User: What surface does this nanobody cover on its target, a DUF3194 domain-containing protein from Halobacteria?

Target: MPTAETVVNTAAEAAEGVIFSRYRQSTVRDIDITVTFENQILDVDIYLNVPEEASPEADAVIEDAITAAESAVDDLHAHSE

Starting nanobody: QVQLQESGGGLVQPGGSLRLSCAASGSISEFNSMGWYRQDPGKGRELVALIFSGGRTIYAGSVKGRFTISRDNAKNTVYLEMSSLKPEDTAVYYCNARSFVGEIGSEEFWGQGTQVTVSS

A model of the two together, with the target as the first chain:
């Protein structure tokens, strides 16, 4: 069974991968991905600061990143017992 | 413009295998990511697998261990090897690619979709 650390790292890596598939690292002014996994509940919170003109829009990218993070670990913790 | 053409879908029994292919009309080495999404009628597209230019992969948890994404830059093709298929894998599978545009943007390309049906 995956550890909580593995679940958190998997989710964070998925979110990060999505974000940097949308934006070059040089475009991202600031990023903070916070993932917690407690009582088999995953919580992903993302702060992302990119130029106003960046495409796609940051809110859409954050939503996609959270969805990818949740999807990447969903089956793992659902089978933990 | 870049065009993506999926193939390899079809009808398969539970436990069976399929290989999906996504051929690009241009070089896939320019893409920052490529991947597969799937969609049930009336729902949004859900991520199945992504592969990034550096070779990292991401899988939905529901397919991890059963599906493998890979790419062949020489053939400009991305593959999804699907094994141990289940009825819940039934969906239209779409190929997706993204590339950077300038310094601050990216654009997205979609294929037409290929139907995968796992009979129950």
């Amino acid at each position: 069974m995956p550890t909580a650390e593995t679940v958190v790292n998997t989710a964070a890596e998925a979110a990060e991968g999505v974000i940097f598939s949308r934006y070059r690292q040089s475009t991202v002014r600031d990023i903070d991905i916070t993932v917690t996994f407690e009582n088999q509940i995953l919580d992903v919170d993302i702060y992302l600061n990119v130029p106003e003109e960046a495409s796609p829009e940051a809110d859409a990218v954050i939503e996609d990143a959270i969805t990818a993070a949740e999807s990447a670990v969903d089956d793992l913790h659902a089978h933990s017992e | 413009q870049v065009q993506l053409q999926e193939s390899g879908g079809g009808l398969v029994q539970p436990g069976g295998s399929l290989r999906l292919s996504c051929a690009a009309s241009g070089s896939i080495s320019e893409f920052n990511s490529m991947g597969w999404y799937r969609q049930d009628p009336g729902k949004g597209r859900e991520l199945v697998a992504l592969i990034f230019s550096g070779g990292r992969t991401i899988y939905a948890g529901s397919v991890k261990g059963r599906f493998t994404i890979s790419r062949d830059n020489a053939k400009n093709t991305v593959y999804l090897e699907m094994s141990s298929l289940k009825p819940e894998d039934t969906a239209v599978y779409y190929c997706n690619a993204r590339s950077f545009v300038g310094e601050i943007g990216s654009e997205e390309f979609w294929g037409q979709g290929t139907q995968v049906t796992v009979s129950s």

Model: It covers a helical face and two adjoining loops, with CDR2 against the helices and CDR3 reaching the loops. All structures and outcomes here are computed, not measured. Numbering runs sequentially along each chain, without an antibody scheme. Swapped residues belong to the nanobody, and the partners they touch belong to the target.

User: What does p.Arg98His + p.Phe100Ile + p.Gly102Thr do? In CDR3, Arg98 lies against the like-charged Arg22, Phe100 rests on Arg22, Tyr23 and Arg24, and Gly102's backbone hydrogen-bonds to Arg24.

Model: Computed binding goes down relative to the starting design, our incumbent. The variant has no reliable placement on the target, so its contacts cannot single out a cause.

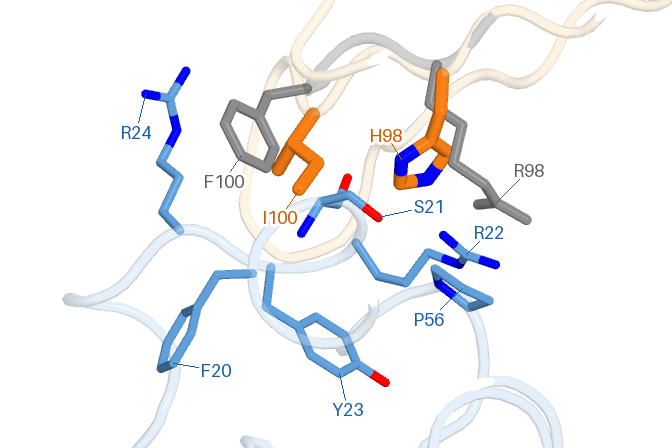
Overlaid on the earlier pose, p.Phe100Ile and p.Arg98His appear near Arg22, Tyr23 and Arg24, with old side chains gray, new ones orange and target residues blue. Only one of the repeated predictions is pictured each time, with dashes for its possible hydrogen bonds; the discussion ignores those that don't recur across predictions.

User: And p.Gly102Thr alone, at that backbone bond to Arg24?

Model: Predicted binding is reduced, and the docking is uncertain. Branched threonine may restrict a loop shape that glycine allows in this setting.

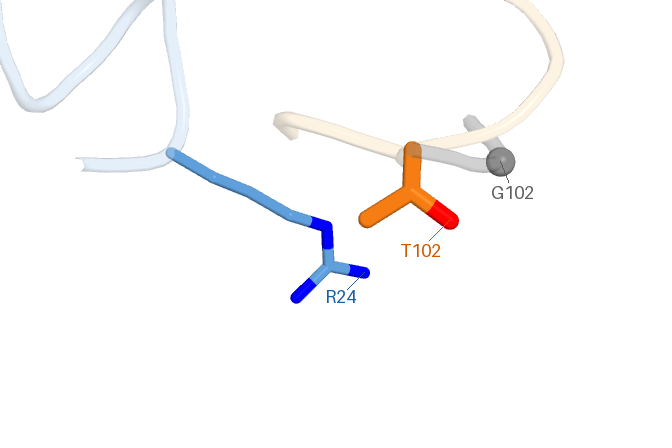
The p.Gly102Thr swap, overlaid on the earlier pose beside Arg24.

User: What about p.Ile104Arg? This CDR3 isoleucine touches Thr27, Glu53 and Ala54, and pairs backbones with Ser55.

Model: The modelled interface deteriorates sharply, leaving no dependable arrangement. A positive charge near Glu53 is apparently insufficient by itself.

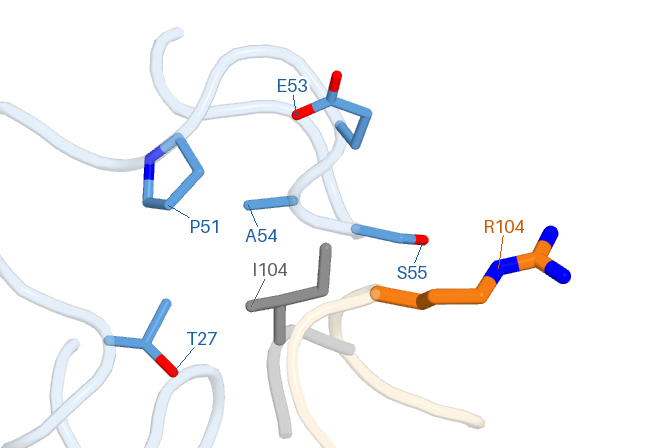
The p.Ile104Arg swap, overlaid on the earlier pose near Thr27, Glu53 and Ala54.

User: Suppose it comes as p.Phe52Leu + p.Tyr59Asn + p.Ile104Arg? In CDR2, Phe52 covers Gly17 and Ser21, while Tyr59 grazes Ser71 and Ala72.

Model: This is expected to be a weaker binder than the incumbent. Its position is unresolved, so contacts offer no explanation.

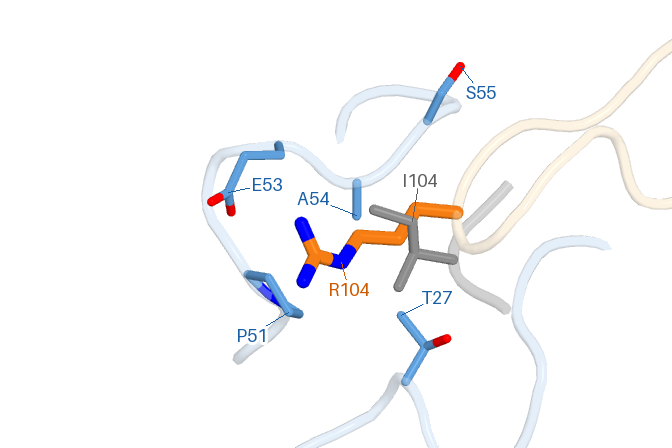
The p.Ile104Arg swap near Thr27, Glu53 and Ser55.

User: How does p.Phe52Tyr + p.Gly102Asp + p.Ser106Asp fare? Besides the Gly17, Ser21 and Arg24 contacts, it involves CDR3's Ser106, which touches Arg22 and hydrogen-bonds to the backbones of Arg22 and Ser55.

Model: Computed binding goes down steeply, without a settled pose. Aspartates might seem suited to nearby arginines, but a charge held against backbone can be costly to strip of water.

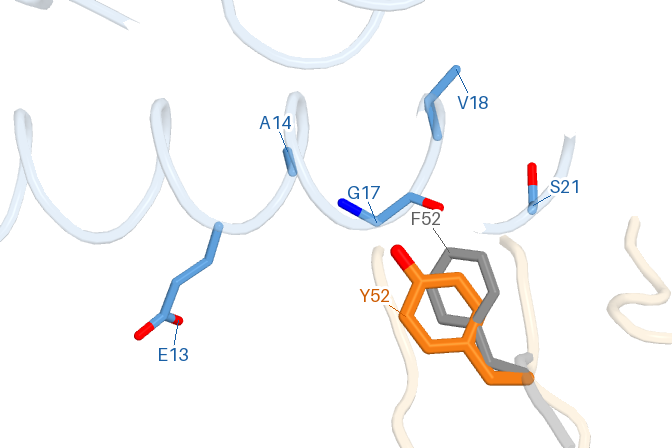
The p.Phe52Tyr swap, overlaid on the earlier pose near Gly17, Val18 and Ser21.

User: What of p.Phe52Val + p.Ile58Pro + p.Phe100Pro? CDR2's Ile58 touches Ala14, and the phenylalanines cover the stretch from Gly17 to Arg24.

Model: Predicted binding is greatly reduced, and no clear complex emerges. Both rings disappear, and the prolines could distort their backbones.

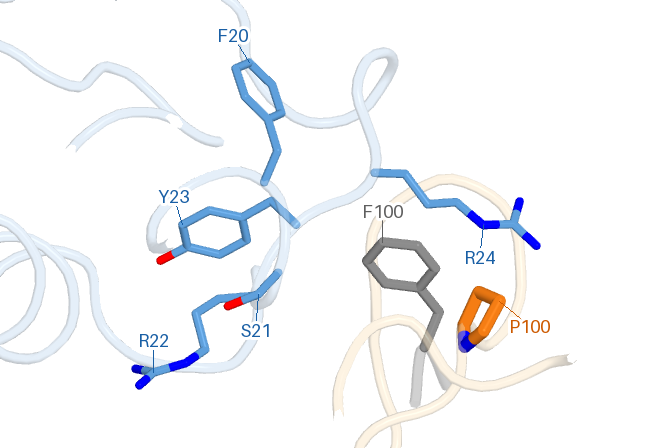
The p.Phe100Pro swap near Arg22, Tyr23 and Arg24.

User: And p.Leu50Met + p.Phe52Ser + p.Glu103Trp? CDR2's Leu50 brushes Val18, Phe52 lies over Gly17 and Ser21, and CDR3's Glu103 bonds to Thr27 through its backbone.

Model: The variant is expected to be a much weaker binder and cannot be placed with assurance. Serine may leave Gly17 uncovered, though the other swaps could matter too.

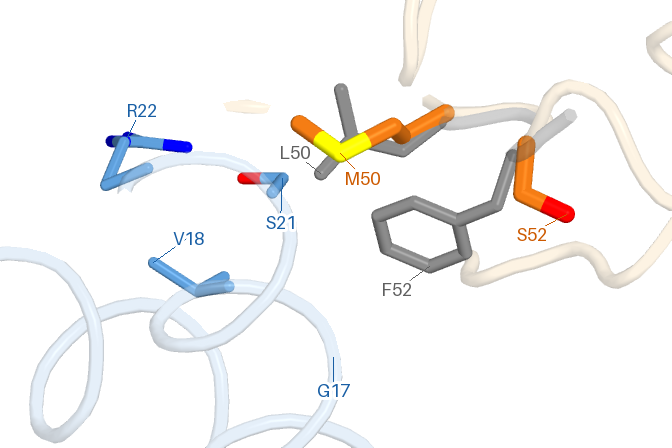
The p.Phe52Ser and p.Leu50Met swaps, overlaid on the earlier pose near Gly17, Val18 and Ser21.

User: What happens with p.Arg98Asp + p.Gly102Asp + p.Ser106Thr? Arg98 and Ser106 both touch Arg22, and Gly102 bonds to Arg24.

Model: The modelled interface deteriorates, with the orientation left in doubt. Offering acids to the target's arginines does not suffice in this combination.

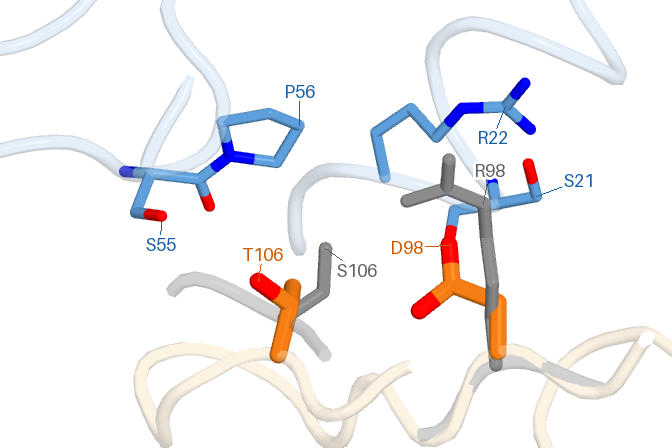
The p.Ser106Thr and p.Arg98Asp swaps, overlaid on the earlier pose near Arg22, Ser55 and Pro56.

User: How about p.Tyr59Phe + p.Phe100Leu + p.Ser106Glu? Tyr59 skims Ser71 and Ala72, Phe100 spans Arg22 to Arg24, and Ser106 links Arg22 and Ser55.

Model: Computed binding goes down heavily, and the docking is unreliable. Glutamate may be too long for serine's niche, but nothing isolates it.

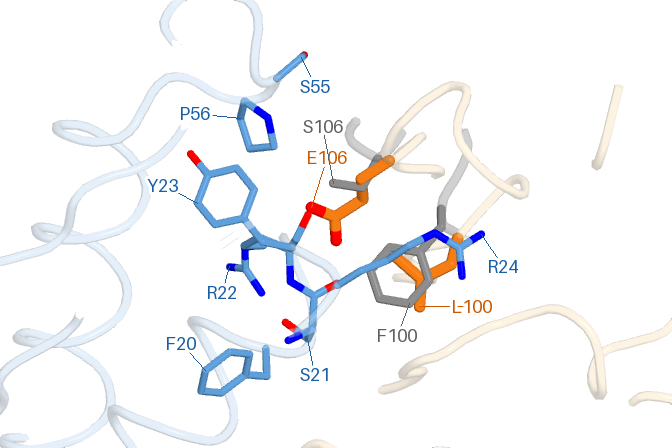
The p.Ser106Glu and p.Phe100Leu swaps, overlaid on the earlier pose near Arg22, Arg24 and Ser55.

User: What about p.Tyr59Asn + p.Arg98His + p.Ile104Arg? The old residues sit by Ser71, against Arg22, and on Thr27, Glu53 and Ala54, respectively.

Model: Predicted binding is improved, making this the incumbent. His98 keeps touching Arg22 and now hydrogen-bonds to it, probably relieving repulsion. Arg104 retains isoleucine's contacts, reaches Pro51 and forms a salt bridge with Glu53, despite approaching the like-charged Arg29. Asn59 remains peripheral. Since the swaps at 59 and 104 lost ground alongside p.Phe52Leu, His98 may be the enabling partner, but it is not tested alone.

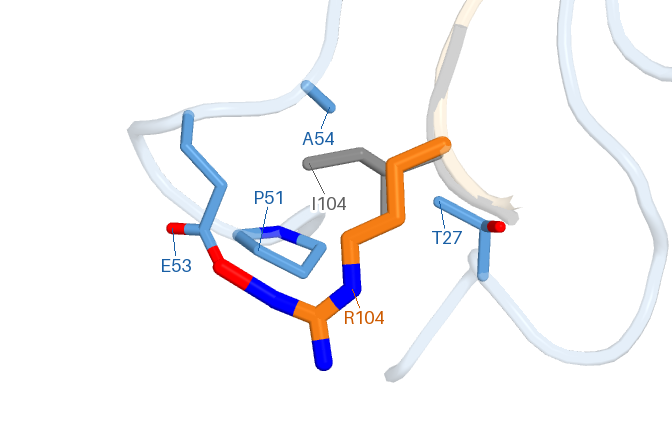
The p.Ile104Arg swap among Thr27, Pro51, Glu53 and Ala54.

User: From there, what does p.Leu50Phe + p.Phe100Asp + p.Arg104Ser do? Leu50 brushes Val18, Phe100 covers Arg22 to Arg24, and Arg104 pairs with Glu53.

Model: The modelled interface deteriorates badly, with no trustworthy pose. Giving up both a nonpolar cover and the salt bridge is a plausible cause.

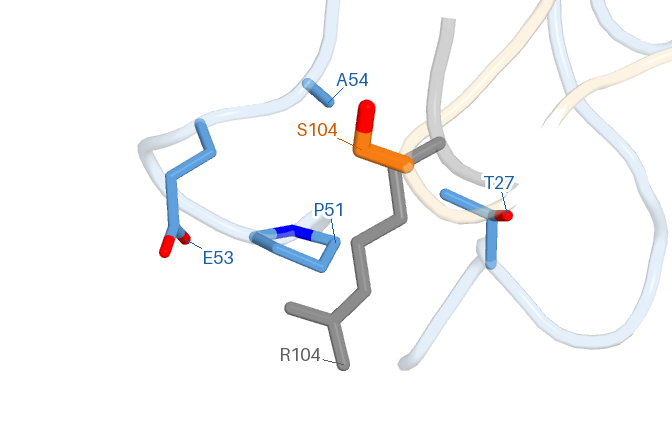
The p.Arg104Ser swap near Thr27, Glu53 and Ala54.

User: And p.Phe100Ile alone, replacing the ring on Arg22, Tyr23 and Arg24?

Model: Predicted binding is strongly reduced, and the placement becomes uncertain. In the incumbent's pose, the broad ring may supply packing that isoleucine cannot.

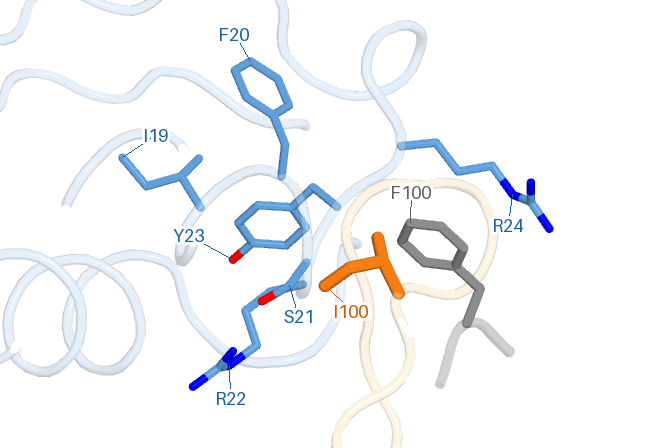
The p.Phe100Ile swap, overlaid on the earlier pose near Arg22, Tyr23 and Arg24.

User: What about p.Leu50Ser + p.Phe52Leu + p.Gly102Thr? The old residues meet Val18 lightly, Gly17 and Ser21, and Arg24, respectively.

Model: Computed binding goes up, and this variant becomes the incumbent. Ser50 has no lasting contact, Leu52 rests on Gly17 and Val18, and Thr102 keeps the backbone bond to Arg24.

The pose also shifts. The nanobody's Ser33 and Tyr37 gain hydrogen bonds to the target's Arg22 and Asp64, respectively, and framework Leu47 moves from the target's Ala68 to Thr67. The nanobody's Ile58 leaves Ala14, and its Gly61 loses a backbone bond to Ser71. Smaller CDR2 side chains may permit this reseating, though no swap can take individual credit.

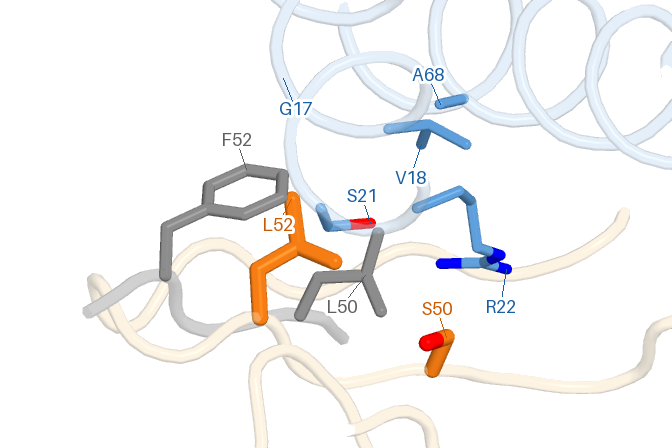
The p.Phe52Leu and p.Leu50Ser swaps near Gly17, Val18 and Ser21.

User: How does p.Ser33Arg + p.Leu52Met + p.Gly105Asn fare? CDR1's Ser33 bonds to Arg22, Leu52 covers Gly17 and Val18, and CDR3's Gly105 skims Arg22, Tyr23, Thr27 and Ser55.

Model: It is expected to be a far weaker binder, with no well-defined docking. Arg33 could repel Arg22, and Asn105 could crowd a tight turn.

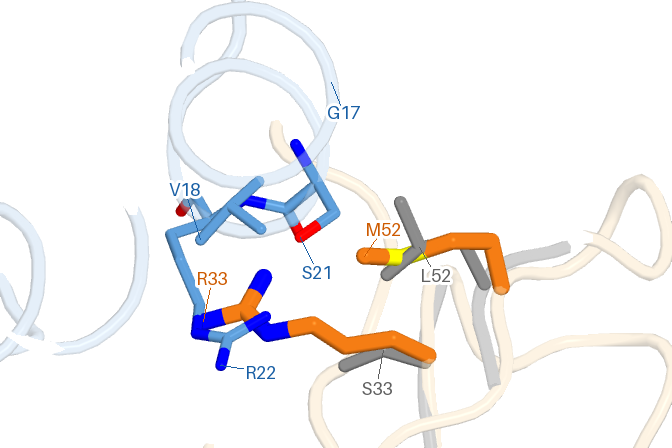
The p.Ser33Arg and p.Leu52Met swaps, overlaid on the earlier pose near Gly17, Val18 and Arg22.

User: And p.Arg56Lys + p.Phe100Gln + p.Ser106Gln? CDR2's Arg56 touches Ala14, Phe100 now rests on Ser21, Tyr23 and Arg24, and Ser106 bonds to Arg22 and Ser55.

Model: Computed binding goes down a long way, leaving the arrangement unclear. Glutamine may be too polar at 100 or too large at 106.

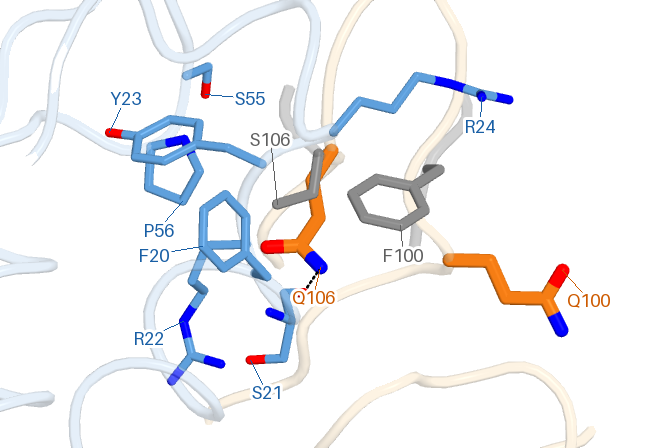
The p.Ser106Gln and p.Phe100Gln swaps near Arg22, Arg24 and Ser55.

User: What does p.Phe100Ile do on this incumbent, where the ring touches Ser21, Tyr23 and Arg24?

Model: The modelled interface improves, and the swap is carried forward. Ile100 keeps those contacts and adds Arg22, although the nanobody's Asn32 loses its hydrogen bond to the target's Ser21 backbone. The same swap was strongly unfavorable before the pose shifted, so the reseating probably creates a better fit for a compact, branched side chain.

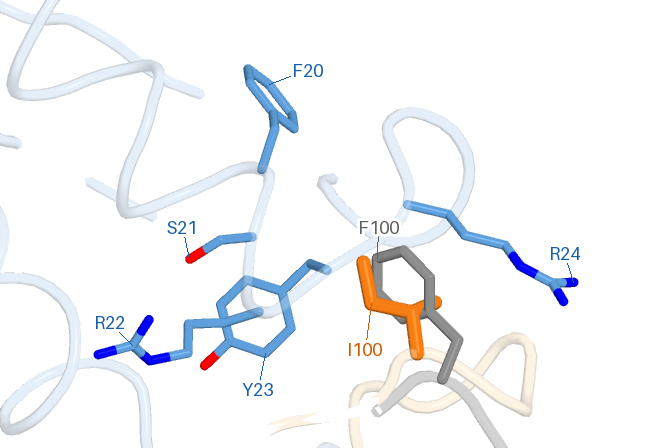
The p.Phe100Ile swap near Ser21, Arg22, Tyr23 and Arg24.

User: What about p.Leu52Phe + p.His98Tyr + p.Arg104Gly? Leu52 now touches Gly17, His98 bonds to Arg22 and lies against it and Pro56, and Arg104 rests on Glu53 while pairing backbones with Ser55.

Model: Predicted binding is markedly reduced. Phe52 sits on Val18 and Ser21 instead, Tyr98 keeps the packing without the hydrogen bond, and Gly104 retains only the Ser55 bond. The nanobody's Ile58, Ile100 and Glu103 lose their contacts with Thr67, Tyr23 and Thr27, respectively. Its Lys64 gains a salt bridge to Asp75, and its Val101 and Glu108 gain bonds to Arg24 and Ser55, but these apparently fail to offset the losses.

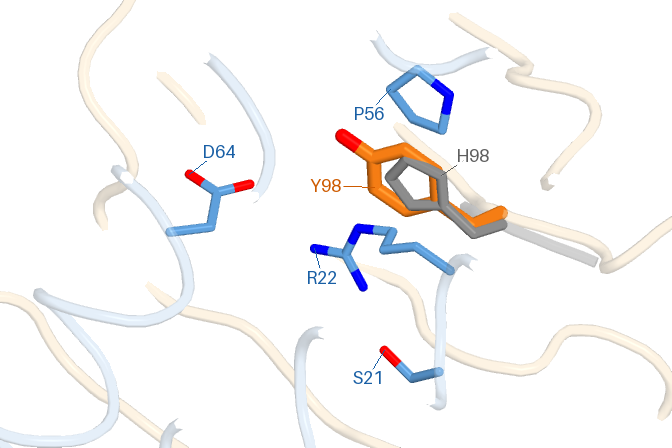
The p.His98Tyr swap near Arg22, Pro56 and Asp64.

User: Which design is best overall?

Model: The incumbent, carrying p.Leu50Ser + p.Phe52Leu + p.Tyr59Asn + p.Arg98His + p.Phe100Ile + p.Gly102Thr + p.Ile104Arg. It is expected to be a much stronger binder than the start, and its modelled interface is well defined.

Its sequence: QVQLQESGGGLVQPGGSLRLSCAASGSISEFNSMGWYRQDPGKGRELVASILSGGRTINAGSVKGRFTISRDNAKNTVYLEMSSLKPEDTAVYYCNAHSIVTERGSEEFWGQGTQVTVSS

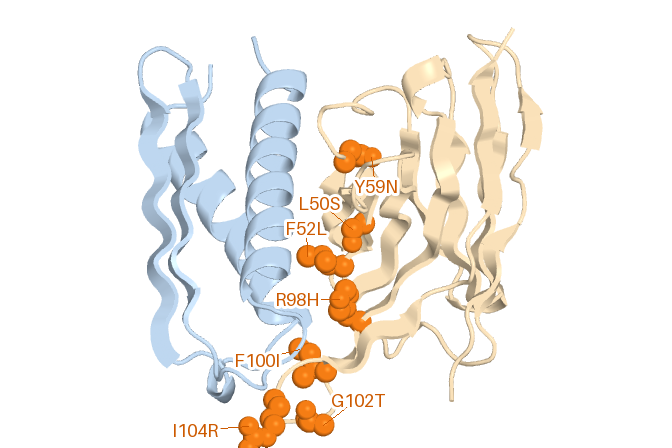
The whole final complex, with the target pale blue, the nanobody pale orange and side chains that differ from the start as orange spheres.

User: What does this target want from a binder?

Model: The predictions favor surrounding the target's Arg22 with uncharged hydrogen-bonding partners, here the nanobody's Ser33, Tyr37, His98 and Ser106. They favor a nonpolar side chain at nanobody position 100 over the target's Ser21 to Arg24, with isoleucine preferred only after the pose shifts. Long Arg104 reaches the target's Glu53, though its salt bridge does not persist, and the backbones of nanobody positions 103, 104 and 106 hold the target's Thr27 and Ser55.

On the helices, they favor a modest hydrophobic side chain at nanobody position 52 over the target's Gly17, accompanied by a small residue at 50. The nanobody's Tyr37, Leu47 and Ile58 cover the target's Asp64, Thr67 and Ala68.

They disfavor variants with polar residues or proline at 100, larger residues at 106, aspartate at 98 or 102, arginine at 33, or very small residues at 104. Those warnings come from combined swaps, so they are tentative, and a side chain's value here depends on the pose its neighbors create.